# Antibody Fv variants against a Bacteroidota acyl carrier protein

The target was an acyl carrier protein from Bacteroidota, one of a family of small, acidic proteins that carry growing fatty acid chains.

Target sequence: MTKEEVIKKVDAFLIDEFEIEADQIKPDANFKDDLEIESLDFVDIVVIIEREFGFKVKGEEMTHIRQLSDLYDYIEEQVKVHS

Starting Fv: VH: EVQLVESGGGLVQPGGSLRLSCAASGFFLRYKTINWVRQAPGKGLEWVGEIRGKQKNFTTHYAESVKGRFTISRDDSKNSLYLQMNSLKTEDTAVYYCARRLVPAGSRPPPSTYLNPWGQGTTVTVSS VL: DIVMTQTPLSLSVTPGQPASISCKSSQSVLHSSGVNALNWVLQKPGQSPQRLIYEASNRFSGVPDRFSGSGSGTDFTLKISRVEAEDVGVYYCMQGLTLITFGQGTKLEIK

Computed backbone of the complex, before any changes:
């Protein structure tokens, strides 16, 4: 799965599952400050990631995810490692 | 599977109150806009109201025919929404559906909306 | 409120023949982006409503290609090129530009 395919799937579920506006979707968007996604909401994001990409998310790995590009990079790495 | 299931319908006297539930499975209600739509016996569909998701601060809007009498609320722990109906009138007799608002994935930038899924409906009868 | 008016309110069609339903809105439902916020919904006998067409002319997945939508602004049409027995039910147009409003419905029957 390419980086581009990861971005498309992540952007799609942010819009479809969370009703985030398309103009809020930017690589440097901060989850808390720009997307209004709190720690509790991130639990729900993890569920969707595991469903959509087929790997288990470790909570400690998510502590470094602050902006959207961090999530793209994390998922791309995990898909490669777990493929 | 994505599903909505309404419950709580029943027989109530004019002036009474009733609370309907809309339970979701297969998605998180917290982030979605849900609409209530009703259908009186032998009549067409009538929009009742909406509750927006978390990103729109759970704002609600209502049809004029129910404004001030109906209130939409939510319970995150049960992935459920409620329609509180007060001061019920015989005109409120209907099957009540909840339905999820969606925006087509390829539609950019327009806010085009449609409803899917619909629940199976729950019947409210207001009669003395 | 945007009022949606359907004609006819009832339609009786011989199987295999075409059907046409008109929907007119009291105000334009054309969004500034160029998209019409107009949907068609079918309620088959004893069932919940189901989606047919979005943005005036786009069929949802699983909707047969004998269904087609057209129109813009205030005037919209749903056509069924060859009516089948499974097409019976009530057809509603629905605007989604300013909240939601339904047309009165058009009952389609087989004669």
């Amino acid at each position: 799965m390419t980086k581009e395919e990861v971005i498309k799937k992540v952007d799609a579920f942010l819009i479809d599952e969370f009703e985030i506006e398309a103009d809020q979707i930017k690589p440097d968007a901060n989850f808390k400050d720009d997307l209004e996604i709190e720690s509790l909401d991130f639990v729900d994001i993890v569920v969707i990631i595991e469903r959509e990409f087929g790997f288990k998310v470790k909570g400690e790995e998510m502590t470094h995810i602050r902006q959207l590009s961090d999530l793209y990079d994390y998922i791309e790495e995990q898909v490669k490692v777990h493929s | 599977e994505v599903q909505l299931v309404e419950s709580g319908g029943g027989l109530v006297q004019p002036g009474g109150s009733l609370r309907l539930s809309c339970a979701a499975s297969g998605f998180f209600l917290r982030y979605k806009t849900i609409n209530w739509v009703r259908q009186a016996p032998g009549k067409g569909l009538e929009w009742v109201g909406e509750i927006r998701g978390k990103q729109k601060n759970f704002t609600t809007h209502y049809a004029e025919s129910v404004k001030g009498r109906f209130t939409i609320s939510r319970d995150d722990s049960k992935n459920s929404l409620y329609l509180q109906m007060n001061s019920l009138k015989t005109e409120d007799t209907a099957v009540y559906y909840c339905a999820r608002r969606l925006v087509p994935a390829g539609s950019r930038p327009p806010p085009s909306t449609y409803l899917n899924p619909w629940g199976q409906g729950t019947t409210v009868t207001v009669s003395s | 409120d945007i009022v949606m008016t359907q004609t006819p309110l009832s339609l009786s069609v011989t199987p295999g023949q075409p059907a046409s339903i008109s929907c007119k809105s009291s105000q334009s439902v054309l969004h500034s982006s160029g998209v019409n916020a107009l949907n068609w919904v079918l309620q088959k006998p004893g069932q919940s409503p189901q989606r047919l067409i979005y943005e005036a002319s786009n069929r949802f997945s699983g909707v047969p290609d004998r269904f087609s939508g057209s129109g813009s602004g205030t005037d919209f049409t749903l056509k069924i090129s060859r009516v089948e027995a499974e097409d019976v039910g009530v057809y509603y147009c629905m605007q989604g530009l300013t909240l939601i409003t339904f047309g009165q419905g058009t009952k389609l029957e087989i004669k």

The site covered helix and loop residues, mainly in target I15–A22 and L35–R51, where many carboxylates lay among hydrophobic side chains. Binder residues are marked heavy or light, and numbering is sequential along each chain rather than by an antibody scheme.

All structures and outcomes here were computed, not measured, and real binding may differ. Each variant was made from and compared with the baseline, the best design up to that point.

## Heavy CDR1 and CDR3

Heavy T33→R replaced a threonine that hydrogen-bonded to target E19 through both backbone and side chain. In predicted binding, this was a regression from the baseline. The model could not place the variant with confidence. Although arginine complements glutamate in charge, it was probably too long for a spot that suited a short hydroxyl side chain.

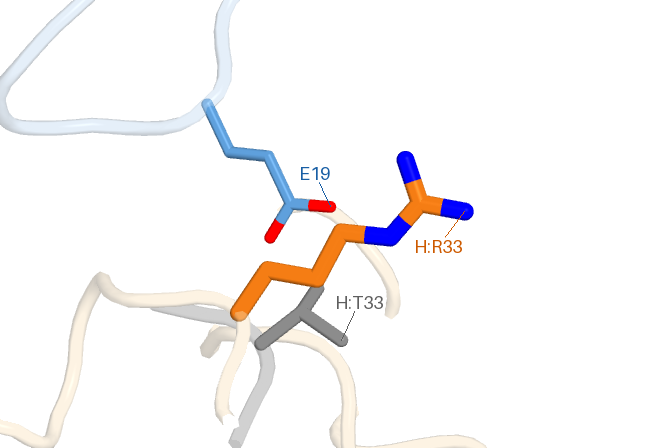
Heavy T33→R beside target E19, with the old side chain in gray, the new one in orange and the target in blue. Dashes in these pictures mark polar contacts in a single prediction; the text goes by what most predictions agree on, which may be fewer bonds.

Heavy K32→Q and heavy L102→S came together. The lysine had hydrogen-bonded to the backbone of target D16 and rested against E17 and E19, while the leucine had no lasting contact. Following these substitutions, the complex showed improved predicted binding, and both entered the baseline. Heavy Q32 hydrogen-bonded to the backbone of target D16 and E17, heavy S102 stayed unengaged, and heavy P109 gained a contact with target A22. Neither substitution could be credited alone.

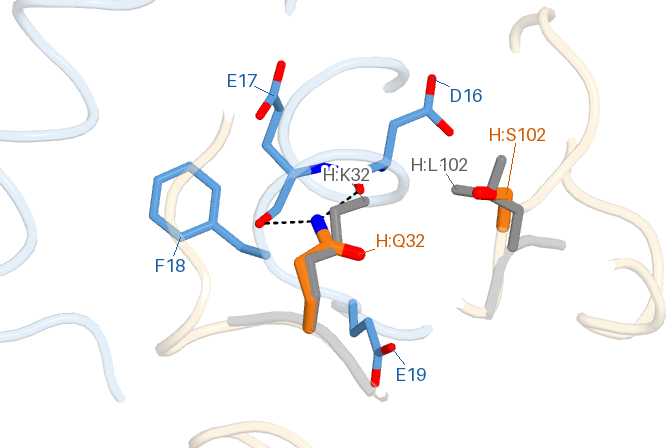
Heavy K32→Q and L102→S, with target D16, E17, F18 and E19.

Heavy Y31→A removed a tyrosine that lay against target F18, D41 and D44 and hydrogen-bonded to both aspartates. Relative to the baseline, modelled binding deteriorated sharply. No reliable pose emerged, presumably because a methyl group could supply neither the ring's surface nor its hydroxyl.

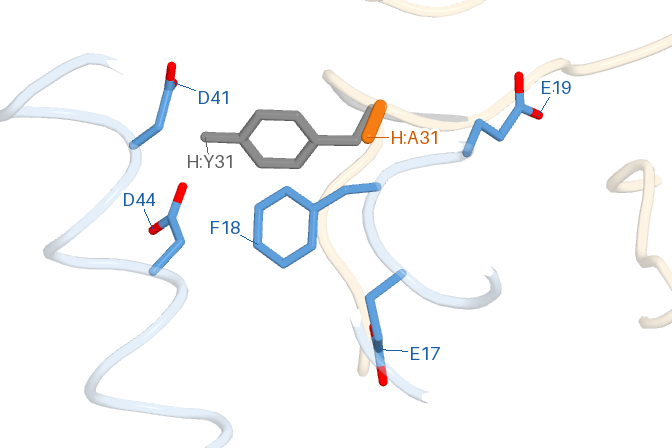
Heavy Y31→A laid onto the earlier design's pose, near target F18, D41 and D44.

Heavy S107→Y enlarged a residue with no stable target contact. The binder's computed hold was neither appreciably tighter nor looser, and serine stayed. The tyrosine only grazed target K8 and I15, apparently burying too little surface to matter.

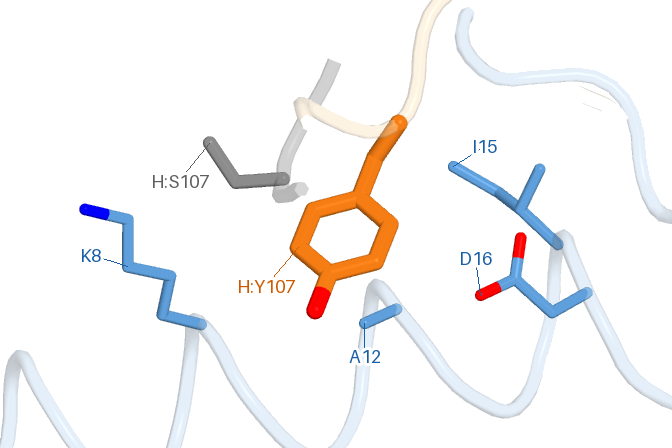
Heavy S107→Y with target K8, A12, I15 and D16.

## Heavy CDR2 and the target loops

Heavy Q55→R exchanged a glutamine that sat against target I20 and hydrogen-bonded to the backbone of target L35. Here the substitution greatly lowered predicted binding, and the pose became uncertain. A neutral amide probably fitted between a hydrophobic side chain and the backbone better than a larger, charged group could.

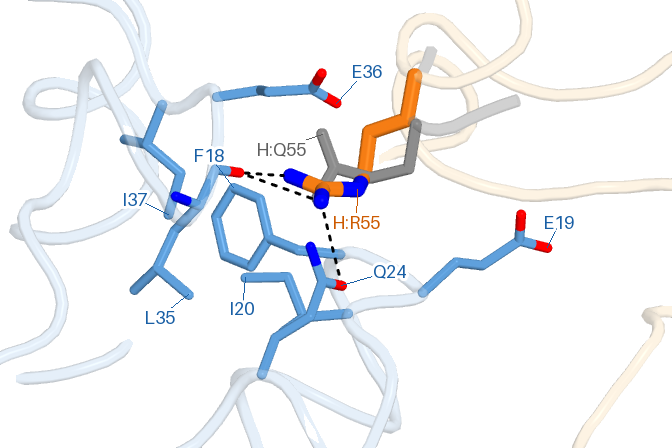
Heavy Q55→R among target residues including I20, L35, E36 and I37.

Heavy N57→K altered a nearby residue that had no persistent partner on the target. The prediction was an improvement on the baseline, and the lysine was carried forward. It formed a salt bridge with target E36, suggesting that its length and charge let it engage a carboxylate that asparagine could not.

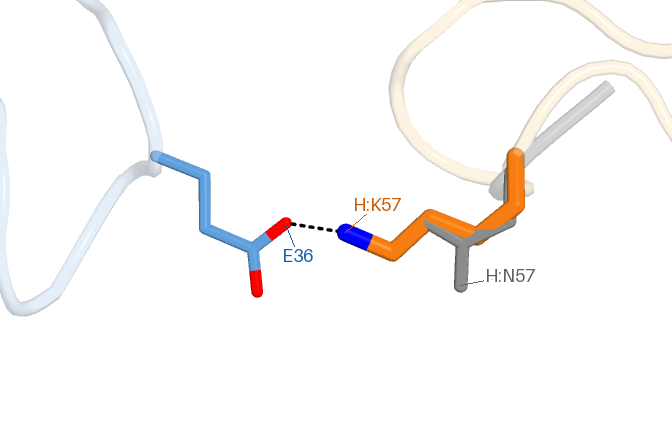
Heavy N57→K beside target E36.

## Contacts with the target helices

Heavy V103→K replaced a valine that brushed target I15 and D16. Following the substitution, the modelled complex showed impaired binding. The lysine skimmed the same residues and made no salt bridge, so the contacts did not explain the loss.

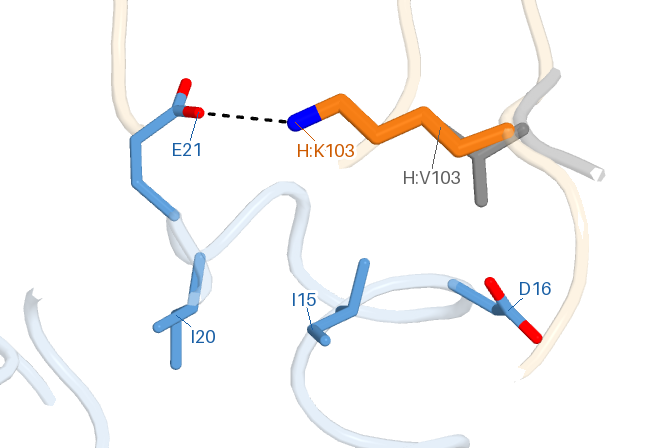
Heavy V103→K with target I15, D16, I20 and E21.

Heavy F28→L changed a ring that covered target D44, V47 and I48. Relative to the baseline, predicted binding deteriorated greatly. Leucine kept only the contact with target D44, and the pose shifted. The hydrophobic patch on this helix seemed to need phenylalanine's reach and broad face.

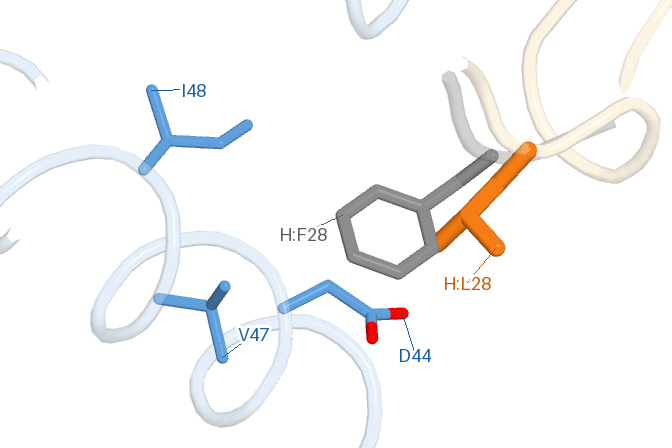
Heavy F28→L with target D44, V47 and I48.

Heavy Y31→L put an aliphatic side chain in place of the tyrosine that contacted target F18 and hydrogen-bonded to D41 and D44. The expected hold on the target was far looser, and the model settled on no dependable pose. Since alanine had also fared badly, the position likely needed the aromatic ring, its hydroxyl or both.

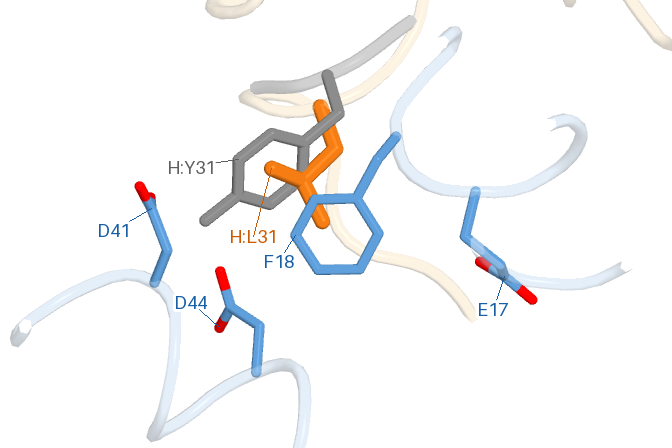
Heavy Y31→L with target E17, F18, D41 and D44.

## Heavy-chain arginines and light CDR1

Heavy R52→Y was paired with heavy R108→T. In the baseline, heavy R52 formed a salt bridge with target E19, while heavy R108 had no regular contact. Here the pair lowered computed binding, and neither new residue engaged the target steadily. The lost salt bridge was a plausible cause, though neither substitution was tested alone.

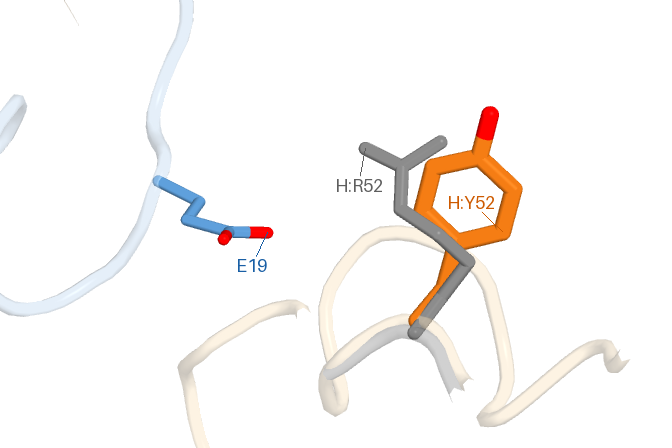
Heavy R52→Y beside target E19.

Light L30→V shortened a side chain that had no consistent contact with the target. The prediction showed essentially no change from the baseline, which kept leucine. Valine made no lasting contact either, as expected for a position outside the interface.

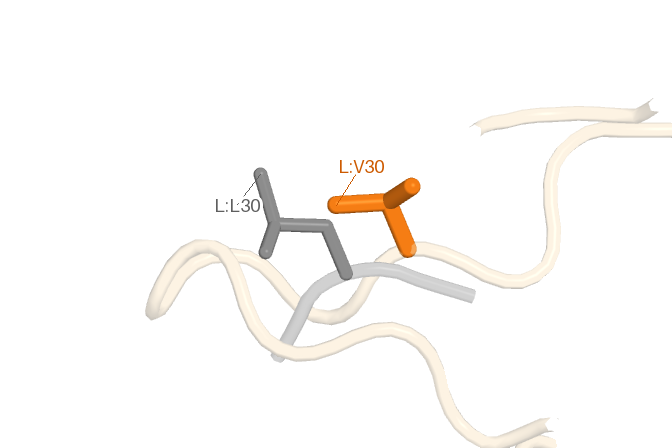
Light L30→V, with no target residue close enough to be drawn.

## Packing and charge in heavy CDR1 and CDR3

Heavy F28→L was next combined with heavy R108→N. The phenylalanine had rested on target D44, V47 and I48, and the arginine had been unengaged. Following both substitutions, the complex showed severely impaired predicted binding. Heavy L28 again reached only target D44, and heavy N108 found no partner. Heavy F28→L alone had produced a large loss, so it was probably enough to explain this one.

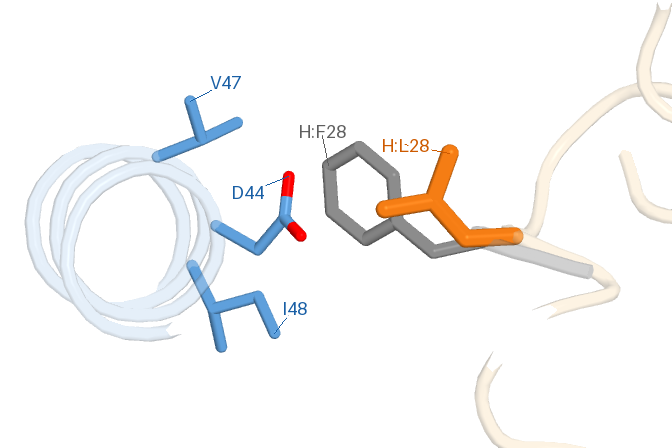
Heavy F28→L in the paired variant, with target D44, V47 and I48.

Heavy Q32→V replaced the glutamine that hydrogen-bonded to the backbone of target D16 and E17. Relative to the baseline, modelled binding improved greatly, and this variant became the new baseline. Valine gave up those hydrogen bonds and simply nestled against target E17. The contacts alone did not explain so large a gain, but a compact, β-branched residue may have fitted more easily or steadied the loop between heavy Y31 and T33.

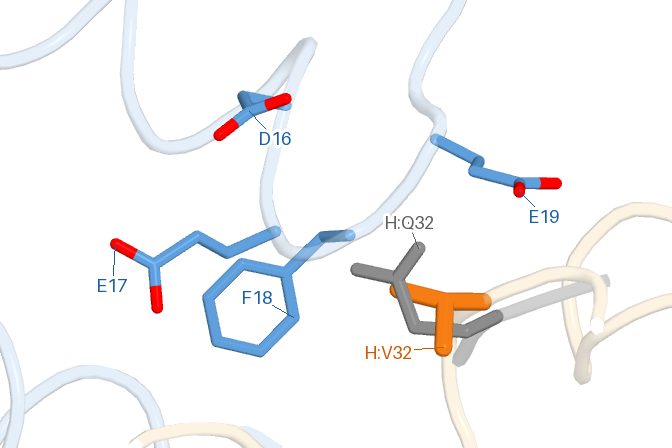
Heavy Q32→V with target D16, E17, F18 and E19.

Heavy P109→V exchanged the proline that leaned on target A22. The predicted hold was about as tight as before, and proline was retained. Valine lost the contact, which suggested that it had contributed little.

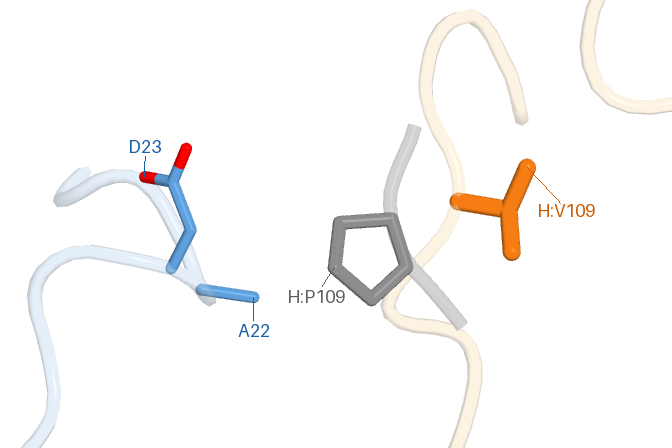
Heavy P109→V with target A22 and D23.

Heavy R30→H replaced an arginine salt-bridged to target D41. Here the substitution lowered expected binding, so arginine stayed. Histidine made only glancing contact with the aspartate, probably because it is shorter and mostly uncharged at neutral pH.

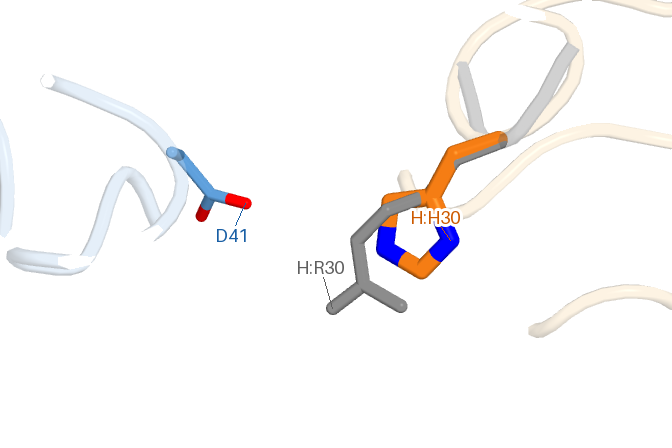
Heavy R30→H beside target D41.

## The whole interface

The best design carried heavy K32→V (by way of glutamine), N57→K and L102→S. Its predicted binding was far better than that of the starting Fv, and its interface was modelled with confidence.

Best design: VH: EVQLVESGGGLVQPGGSLRLSCAASGFFLRYVTINWVRQAPGKGLEWVGEIRGKQKKFTTHYAESVKGRFTISRDDSKNSLYLQMNSLKTEDTAVYYCARRSVPAGSRPPPSTYLNPWGQGTTVTVSS VL: DIVMTQTPLSLSVTPGQPASISCKSSQSVLHSSGVNALNWVLQKPGQSPQRLIYEASNRFSGVPDRFSGSGSGTDFTLKISRVEAEDVGVYYCMQGLTLITFGQGTKLEIK

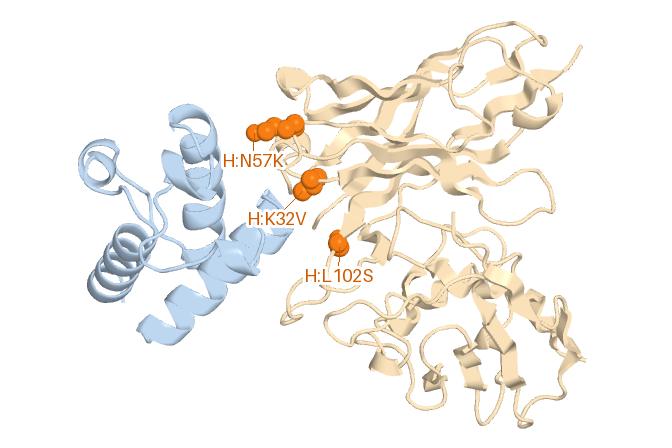
The whole final complex, with the target in pale blue, the binder in pale orange and side chains that differ from the start as orange spheres.

The predictions favored an interface carried by heavy CDR1 and CDR2, with aromatic residues facing the helix around target D44. Heavy F28 reached the hydrophobic target residues V47 and I48, while heavy Y31 combined contact with target F18 and hydrogen bonds to D41 and D44. Next to it, the preferred residues were small: valine at heavy 32 against target E17, and threonine at heavy 33 bonded to target E19. A neutral glutamine at heavy 55 suited target I20 and the L35 backbone.

Around these, the predictions favored long, basic side chains that each reached a specific carboxylate. Heavy R30 and K54 paired with target D41, heavy R52 and R101 with target E19, heavy K56 with target E21, and heavy K57 with target E36.

The models argued against trimming the aromatics at heavy 28 and 31 or giving up existing salt bridges. They also disfavored adding positive charge merely because the target is acidic, as arginine at heavy 33 or 55 and lysine at heavy 103 all weakened predicted binding. The peripheral substitutions at heavy 107, heavy 109 and light 30 made little computed difference.